The target was a YtzH-like protein from Salipaludibacillus, with the sequence: MSIDYHHQLELLNDILENQLDEHYGSHDEFHQLQSLIQSLTQNPDVPLELKQTLAAIEQYAYQHDQEGQHAISPSPELSQWIQAVQSTNQQLK

The starting design was a 65-residue minibinder, with the sequence: PSAEQRYLTTLLAQTKWAIWLYGDGPPKGLSEGHRAKRQRLVERNERNKAAIEVRLAEVIARDAA

Predicted complex (target, then binder):
């Protein structure tokens, strides 16, 4: 088992899935999403096609963190981001 | 410190945060199903933490040599 960017994608997926399921996101979660994405975006091994999704997630996290908006309504976009992250994580195993 | 050491240090911190969050952190009032999912995440992240700690120790020793 190698320790690489797939571990950070796993952490990212966990946060998003829980936010979707529980309809809630804390400041700490939004901050952590931004931290994970900064690490992932700087890693050249992360597929280029995923980086557009990461940018969208970062904007989502930044806006909720800045506005203090903790209630999360399910959305097609959130589901689509989760699917993209999961698909990328499975392709490289 | 090397790039790998910095990466593993960051990842370890992120993993420890997840263990806290899914175990003892907020929120209250979760359904039984949500609590069970969070417990599985704690267990997975505990295993990941152990693996990261081993690799980080190896990288620290490598970089010191």

The site was largely helical and rich in acidic residues, among them target Glu10, Asp14, Asp21, Glu22, Asp28 and Glu29, with Ile3, Tyr5 and His7 offering packing surface near the amino terminus. The binder faced it with two helices and their connecting loop. All structures and changes in binding described here were computed, and none was measured. Each mutant was made from, and compared with, the best design up to that point, termed the template.

R38N/A51I gave a predicted loss. In the binder's second helix, Arg38 had formed a salt bridge with target Glu22, whereas the shorter, neutral asparagine hydrogen-bonded to target Asn18. Binder Ile51 packed against target Ile3, but binder Leu8 lost its contact there. The missing charge pair may have mattered, although the two replacements were not separated.

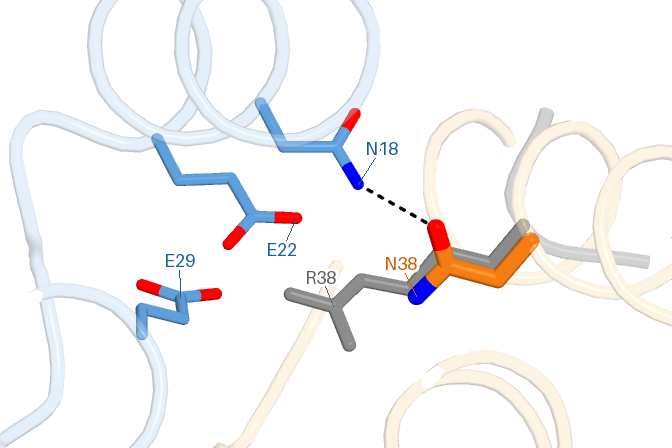
R38N is shown near target Asn18, Glu22 and Glu29, with the old side chain in gray, the new one in orange and target residues in blue. In every panel, a dashed line is a polar contact in that particular model; the text goes by what most predictions agree on, which may be fewer bonds.

L41E/R44I produced a large predicted loss. Arg44, in the binder's second helix, had paired with both Glu10 and Asp14 of the target, and isoleucine kept no stable contact. Binder Glu41 still lay against target Asp14, as leucine had, but brought like charges together. The mutant probably suffered from both lost attraction and added repulsion.

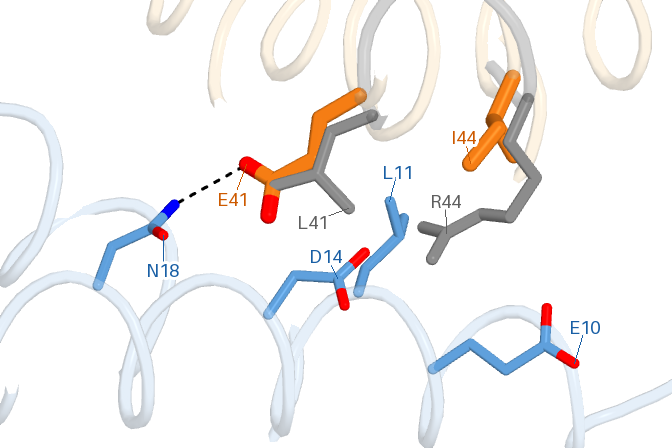
L41E/R44I is shown with target Glu10, Leu11, Asp14 and Asn18.

W20Y/A51D brought a predicted gain and became the template. Trp20 in the binder's first helix had only grazed target Asp28, to which the tyrosine formed a hydrogen bond. Binder Asp51 made no lasting contact, where alanine had brushed target Ile3. Elsewhere, binder Tyr7, Gln14 and Leu21 added contacts with target Ile3, Ser39 and Gln32, respectively. The first helix may have seated better, but neither replacement could be credited alone.

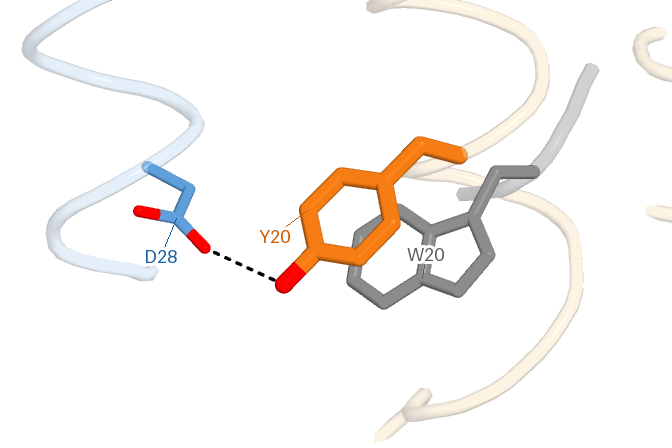
W20Y is shown beside target Asp28.

With W17T/Y20W there was a predicted gain, and both replacements were carried forward. Binder Trp17 had packed against target Asp28 and Gln32 and bonded to the backbone of the former; the smaller threonine retained only Gln32. The restored binder Trp20 rested against target Asp28 in place of the tyrosine's hydrogen bond. Less bulk at position 17 may have let the indole one turn away settle against the target.

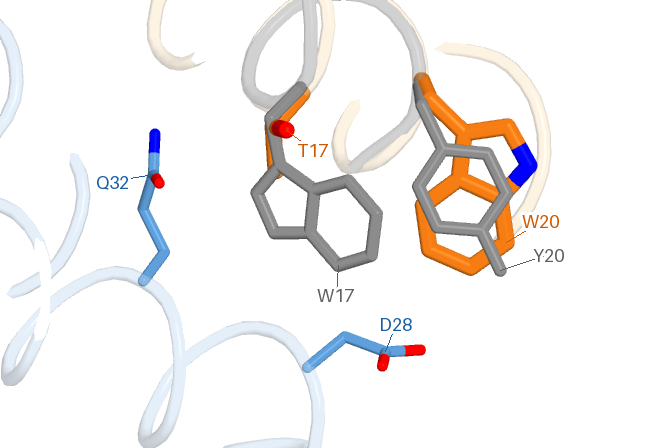
W17T/Y20W is shown with target Asp28 and Gln32.

The single replacement Y7F yielded a predicted gain and joined W17T and A51D in the template. Tyr7, early in the binder's first helix, had packed against target Ile3, Asp4 and Gln8 and hydrogen-bonded to the target backbone at Asp4 and Tyr5. Phenylalanine gave up those bonds and lay against target Ile3, Asp4 and Tyr5. Burying a hydroxyl costs its interactions with water, and the plain ring perhaps fitted this surface at a lower price.

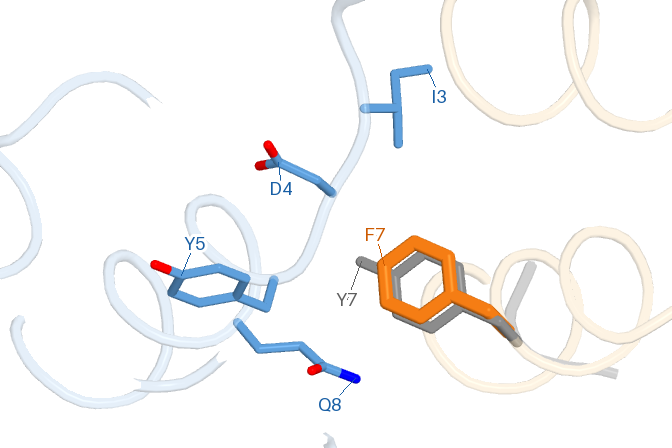
Y7F is shown among target Ile3, Asp4, Tyr5 and Gln8.

A predicted loss followed F7Y/P27I. Binder Tyr7 regained its bond to the backbone of target Asp4 but no longer packed against target Tyr5. In the binder's loop, Pro27 had rested on target Tyr24, which isoleucine failed to engage. Since phenylalanine had already outranked tyrosine in isolation, the reversal probably accounted for at least part of the result.

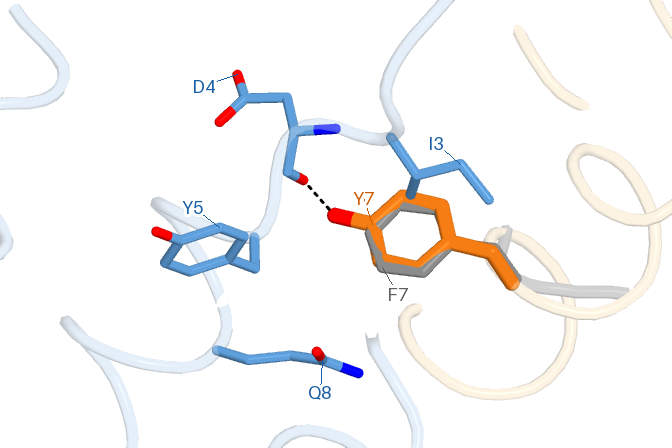
F7Y is shown among target Ile3, Asp4, Tyr5 and Gln8.

T10Y/H34Y led to a predicted loss. Binder Thr10 had been at the margin of the interface, whereas tyrosine bonded to target Ser35 and leaned on target Ser39, which lost its hydrogen bond to binder Gln14. Binder Tyr34 kept the histidine's contact with target Glu22 and added packing and a backbone bond at target Asp21. These mostly added contacts did not explain the outcome.

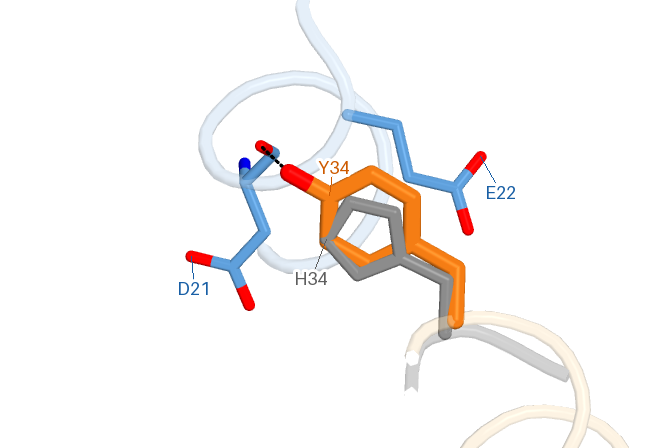
H34Y is shown beside target Asp21 and Glu22.

P27F/R44H left predicted binding essentially unchanged, and the template was kept. Binder Phe27 lost the proline's contact with target Tyr24. Binder His44 still packed against target Glu10, but a hydrogen bond to it replaced the arginine's salt bridges to target Glu10 and Asp14. Neither the loop contact nor the charge at position 44 appeared indispensable.

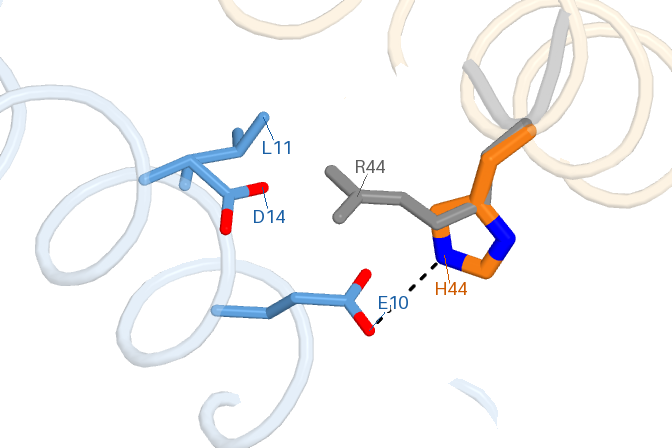
R44H is shown with target Glu10, Leu11 and Asp14.

R44Y was about neutral in the prediction and was not retained. The tyrosine packed against target Glu10 and hydrogen-bonded to it, while the arginine's salt bridges disappeared, as did the bond from binder Asn48 to that glutamate. An uncharged hydrogen-bond donor thus seemed an adequate partner for this carboxylate.

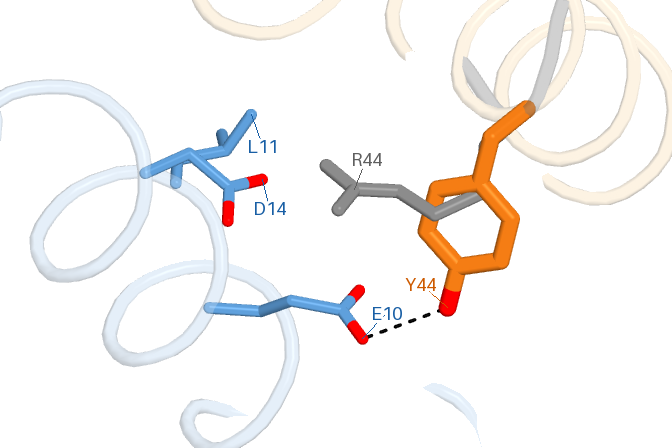
R44Y is shown with target Glu10, Leu11 and Asp14.

For L8R/H34F the result was a predicted loss. Binder Leu8 had packed against target Ile3, but arginine found no stable partner. Binder Ile52 also left target Ile3, and binder Phe7 parted from target Asp4 and Tyr5. Although binder Phe34 extended the histidine's packing from target Glu22 to Asp21, loosening of the hydrophobic cluster offered a plausible explanation. The larger ring at position 34 could also have contributed.

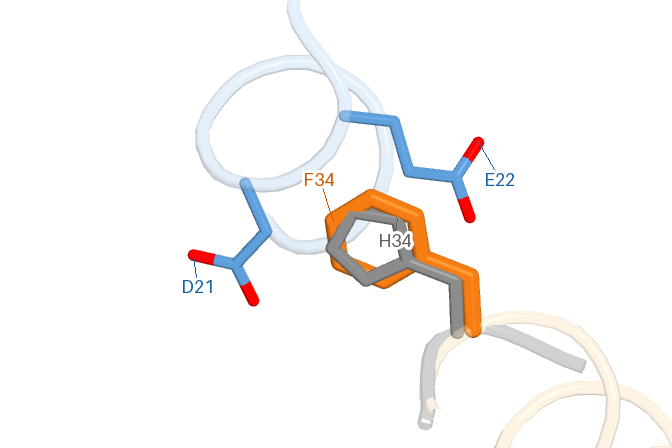
H34F is shown beside target Asp21 and Glu22.

E4K/K37H incurred a predicted loss. Binder position 4 had no persistent target contact as either glutamate or lysine. Lys37 in the binder's second helix had made a salt bridge with target Asp21 and a hydrogen bond to target Asn18, whereas the shorter, mostly neutral histidine scarcely reached the latter. Removal of these interactions was a likely cause, though binder Phe7 and Ile52 also lost contact with target Tyr5 and Ile3, respectively.

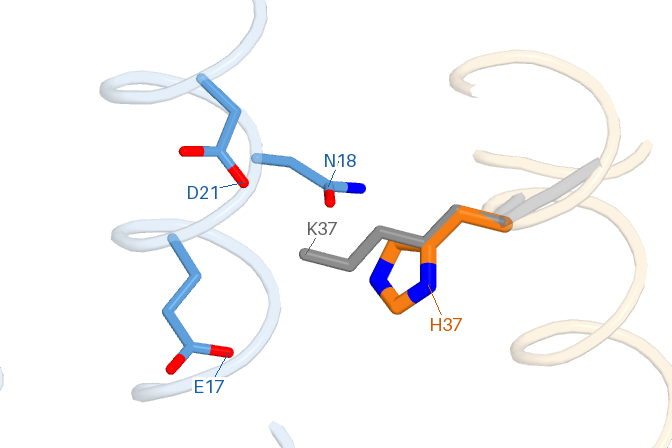
K37H is shown near target Glu17, Asn18 and Asp21.

E4M/L21R resulted in a large predicted loss. Binder Met4 merely brushed target Asp4. Leu21 in the binder's first helix had nestled against target Asp28, Glu29 and Gln32, and arginine kept all three partners, forming a salt bridge to the first and a hydrogen bond to the last. Other contacts shifted, with binder Gln14 losing bonds to target Gln8 and Ser39 and binder Phe7 leaving target Tyr5. The long, charged side chain may have disturbed the fit of the helix, even though its charge complemented the surface.

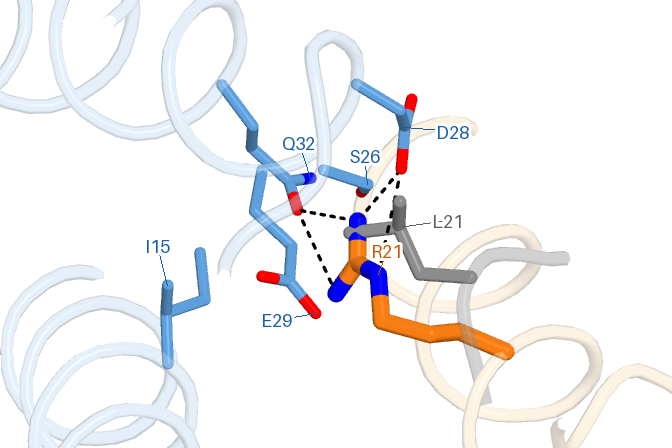
L21R is shown among target Ile15, Ser26, Asp28, Glu29 and Gln32.

R44H alone made no appreciable difference to predicted binding, so the template stood. Histidine again traded the arginine's salt bridges for a hydrogen bond to target Glu10 while preserving the packing there. The agreement with P27F/R44H suggested that the loop replacement in that mutant had also had little effect.

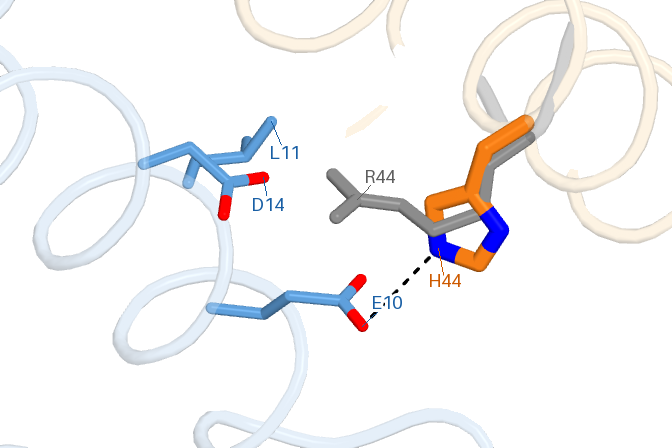
R44H is shown near target Glu10, Leu11 and Asp14.

H34N/I52V gave neither a clear predicted gain nor a loss, and was set aside. In the binder's second helix, Asn34 maintained the packing against target Glu22 and Val52 that against target Ile3, although binder Lys37 lost its hydrogen bond to target Asn18. Smaller side chains apparently sufficed when they reached the same partners.

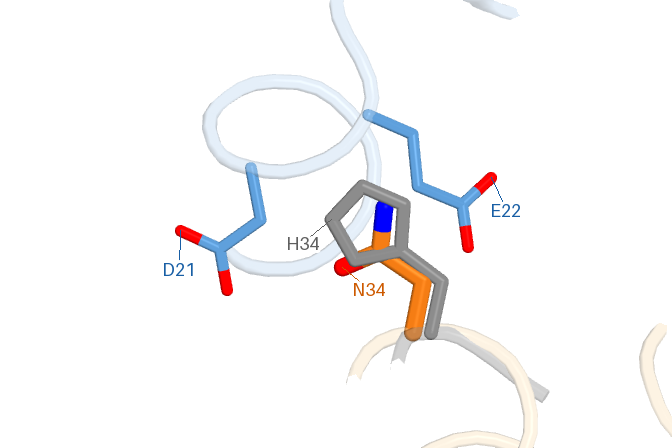
H34N is shown beside target Asp21 and Glu22.

After D51E, predicted binding remained level with that of the template, which kept its aspartate. Either acid at this position in the binder's second helix only skimmed target Ile3, so the extra methylene group presumably had little to act on.

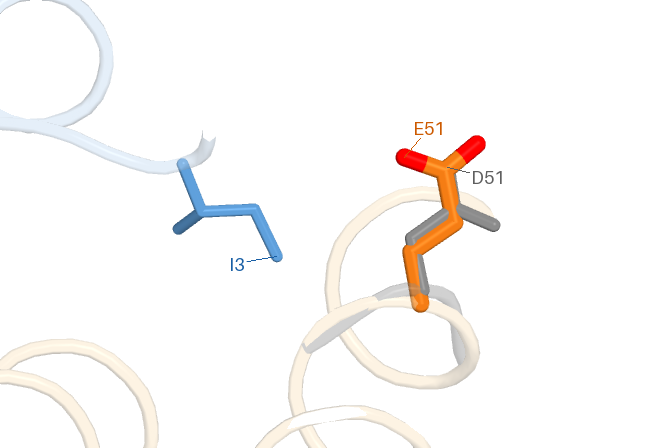
D51E is shown near target Ile3.

Q14A/N45G had little predicted effect and was not adopted. The side chain of binder Gln14 had hydrogen-bonded to target Gln8, Ser35 and Ser39 and packed against target Leu36; alanine preserved only the bond from its backbone to target Gln32. Binder Gly45 lost the asparagine's faint contacts with target Leu11 and Asp14. The contacts did not account for this tolerance, though polar groups may gain little by exchanging water for a protein partner.

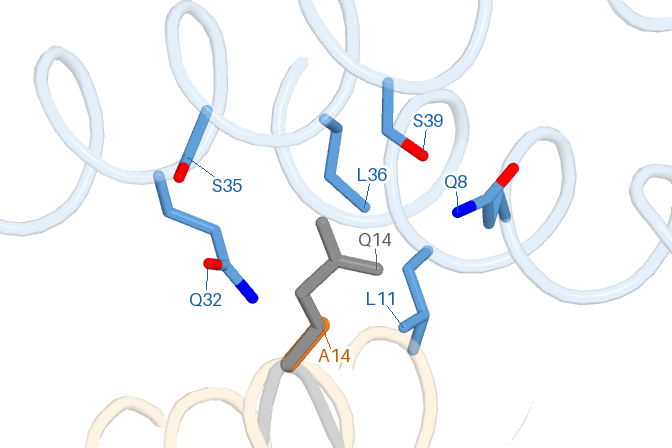
Q14A is shown among target Gln8, Leu11, Gln32, Ser35, Leu36 and Ser39.

L8F/N48Q registered a predicted loss. Unlike leucine, binder Phe8 did not hold on to target Ile3, which also lost binder Ile52 and Arg55, while binder Phe7 slipped from target Tyr5. Binder Gln48 packed against target His7 in place of the asparagine's bond to target Glu10. As in L8R/H34F, the cluster around target Ile3 loosened, suggesting that position 8 depended on the shape of leucine as well as its hydrophobicity.

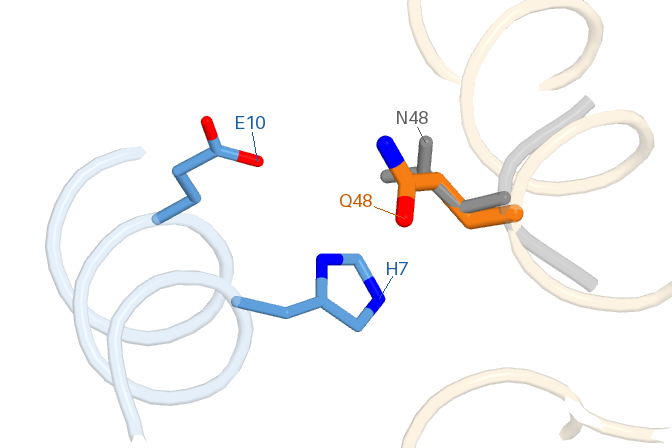
N48Q is shown with target His7 and Glu10.

N48W was predicted to bind about as well as the template and did not displace it. The indole spread over target His7, Glu10 and Leu11, where asparagine had hydrogen-bonded to the glutamate. Binder Arg44 meanwhile lost its packing and salt bridge with target Glu10, so the added and forfeited interactions may have cancelled.

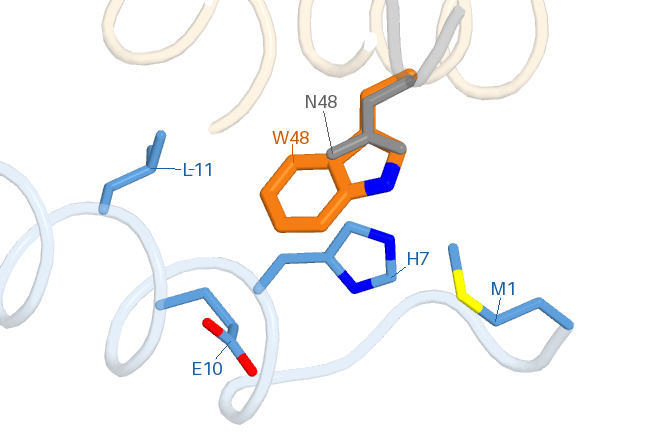
N48W is shown among target Met1, His7, Glu10 and Leu11.

The best design overall was the template carrying Y7F/W17T/A51D, which showed a large predicted gain over the starting design and a confidently modelled interface. Its sequence was: PSAEQRFLTTLLAQTKTAIWLYGDGPPKGLSEGHRAKRQRLVERNERNKADIEVRLAEVIARDAA

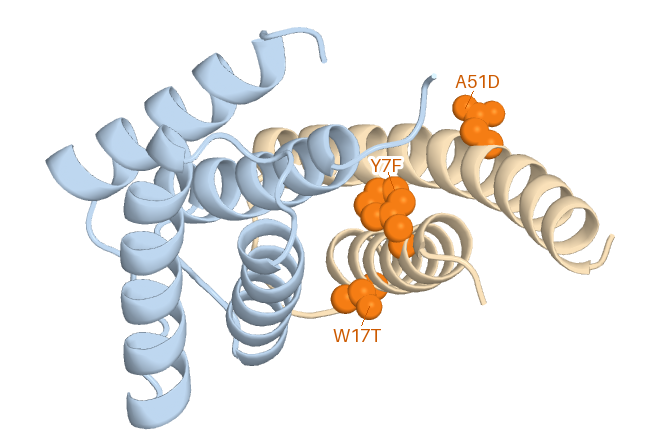
The whole final complex is shown with the target in pale blue, the binder in pale orange and the side chains that differ from the start as orange spheres.

Taken together, the predictions favored a close hydrophobic fit around target Ile3, supplied by binder Phe7, Leu8 and a branched aliphatic residue at position 52. The preference for phenylalanine over tyrosine at position 7 was the only gain traced to a single replacement. Further along the first helix, they favored a small Thr17 beside Trp20 and Leu21, together covering target Asp28, Glu29 and Gln32. On the binder's second helix, they favored the positive charges of Lys37 and Arg38 opposite target Asp21, Glu22 and Glu29, an uncharged Leu41 against target Asp14, and a residue at position 44 able to bond to target Glu10, whether arginine, histidine or tyrosine. Binder Gln14 could be trimmed to alanine despite its hydrogen bonds, and position 48 accommodated tryptophan.

The features to avoid were inferred from paired replacements and were therefore less certain. Predicted losses accompanied arginine or phenylalanine at binder position 8, tyrosine at 10, a larger aromatic ring at 34, and removal of the charge at 37 or 38. The largest came in the mutant that placed arginine at 21 and in the one that set an acid against target Asp14 while leaving position 44 without a polar group.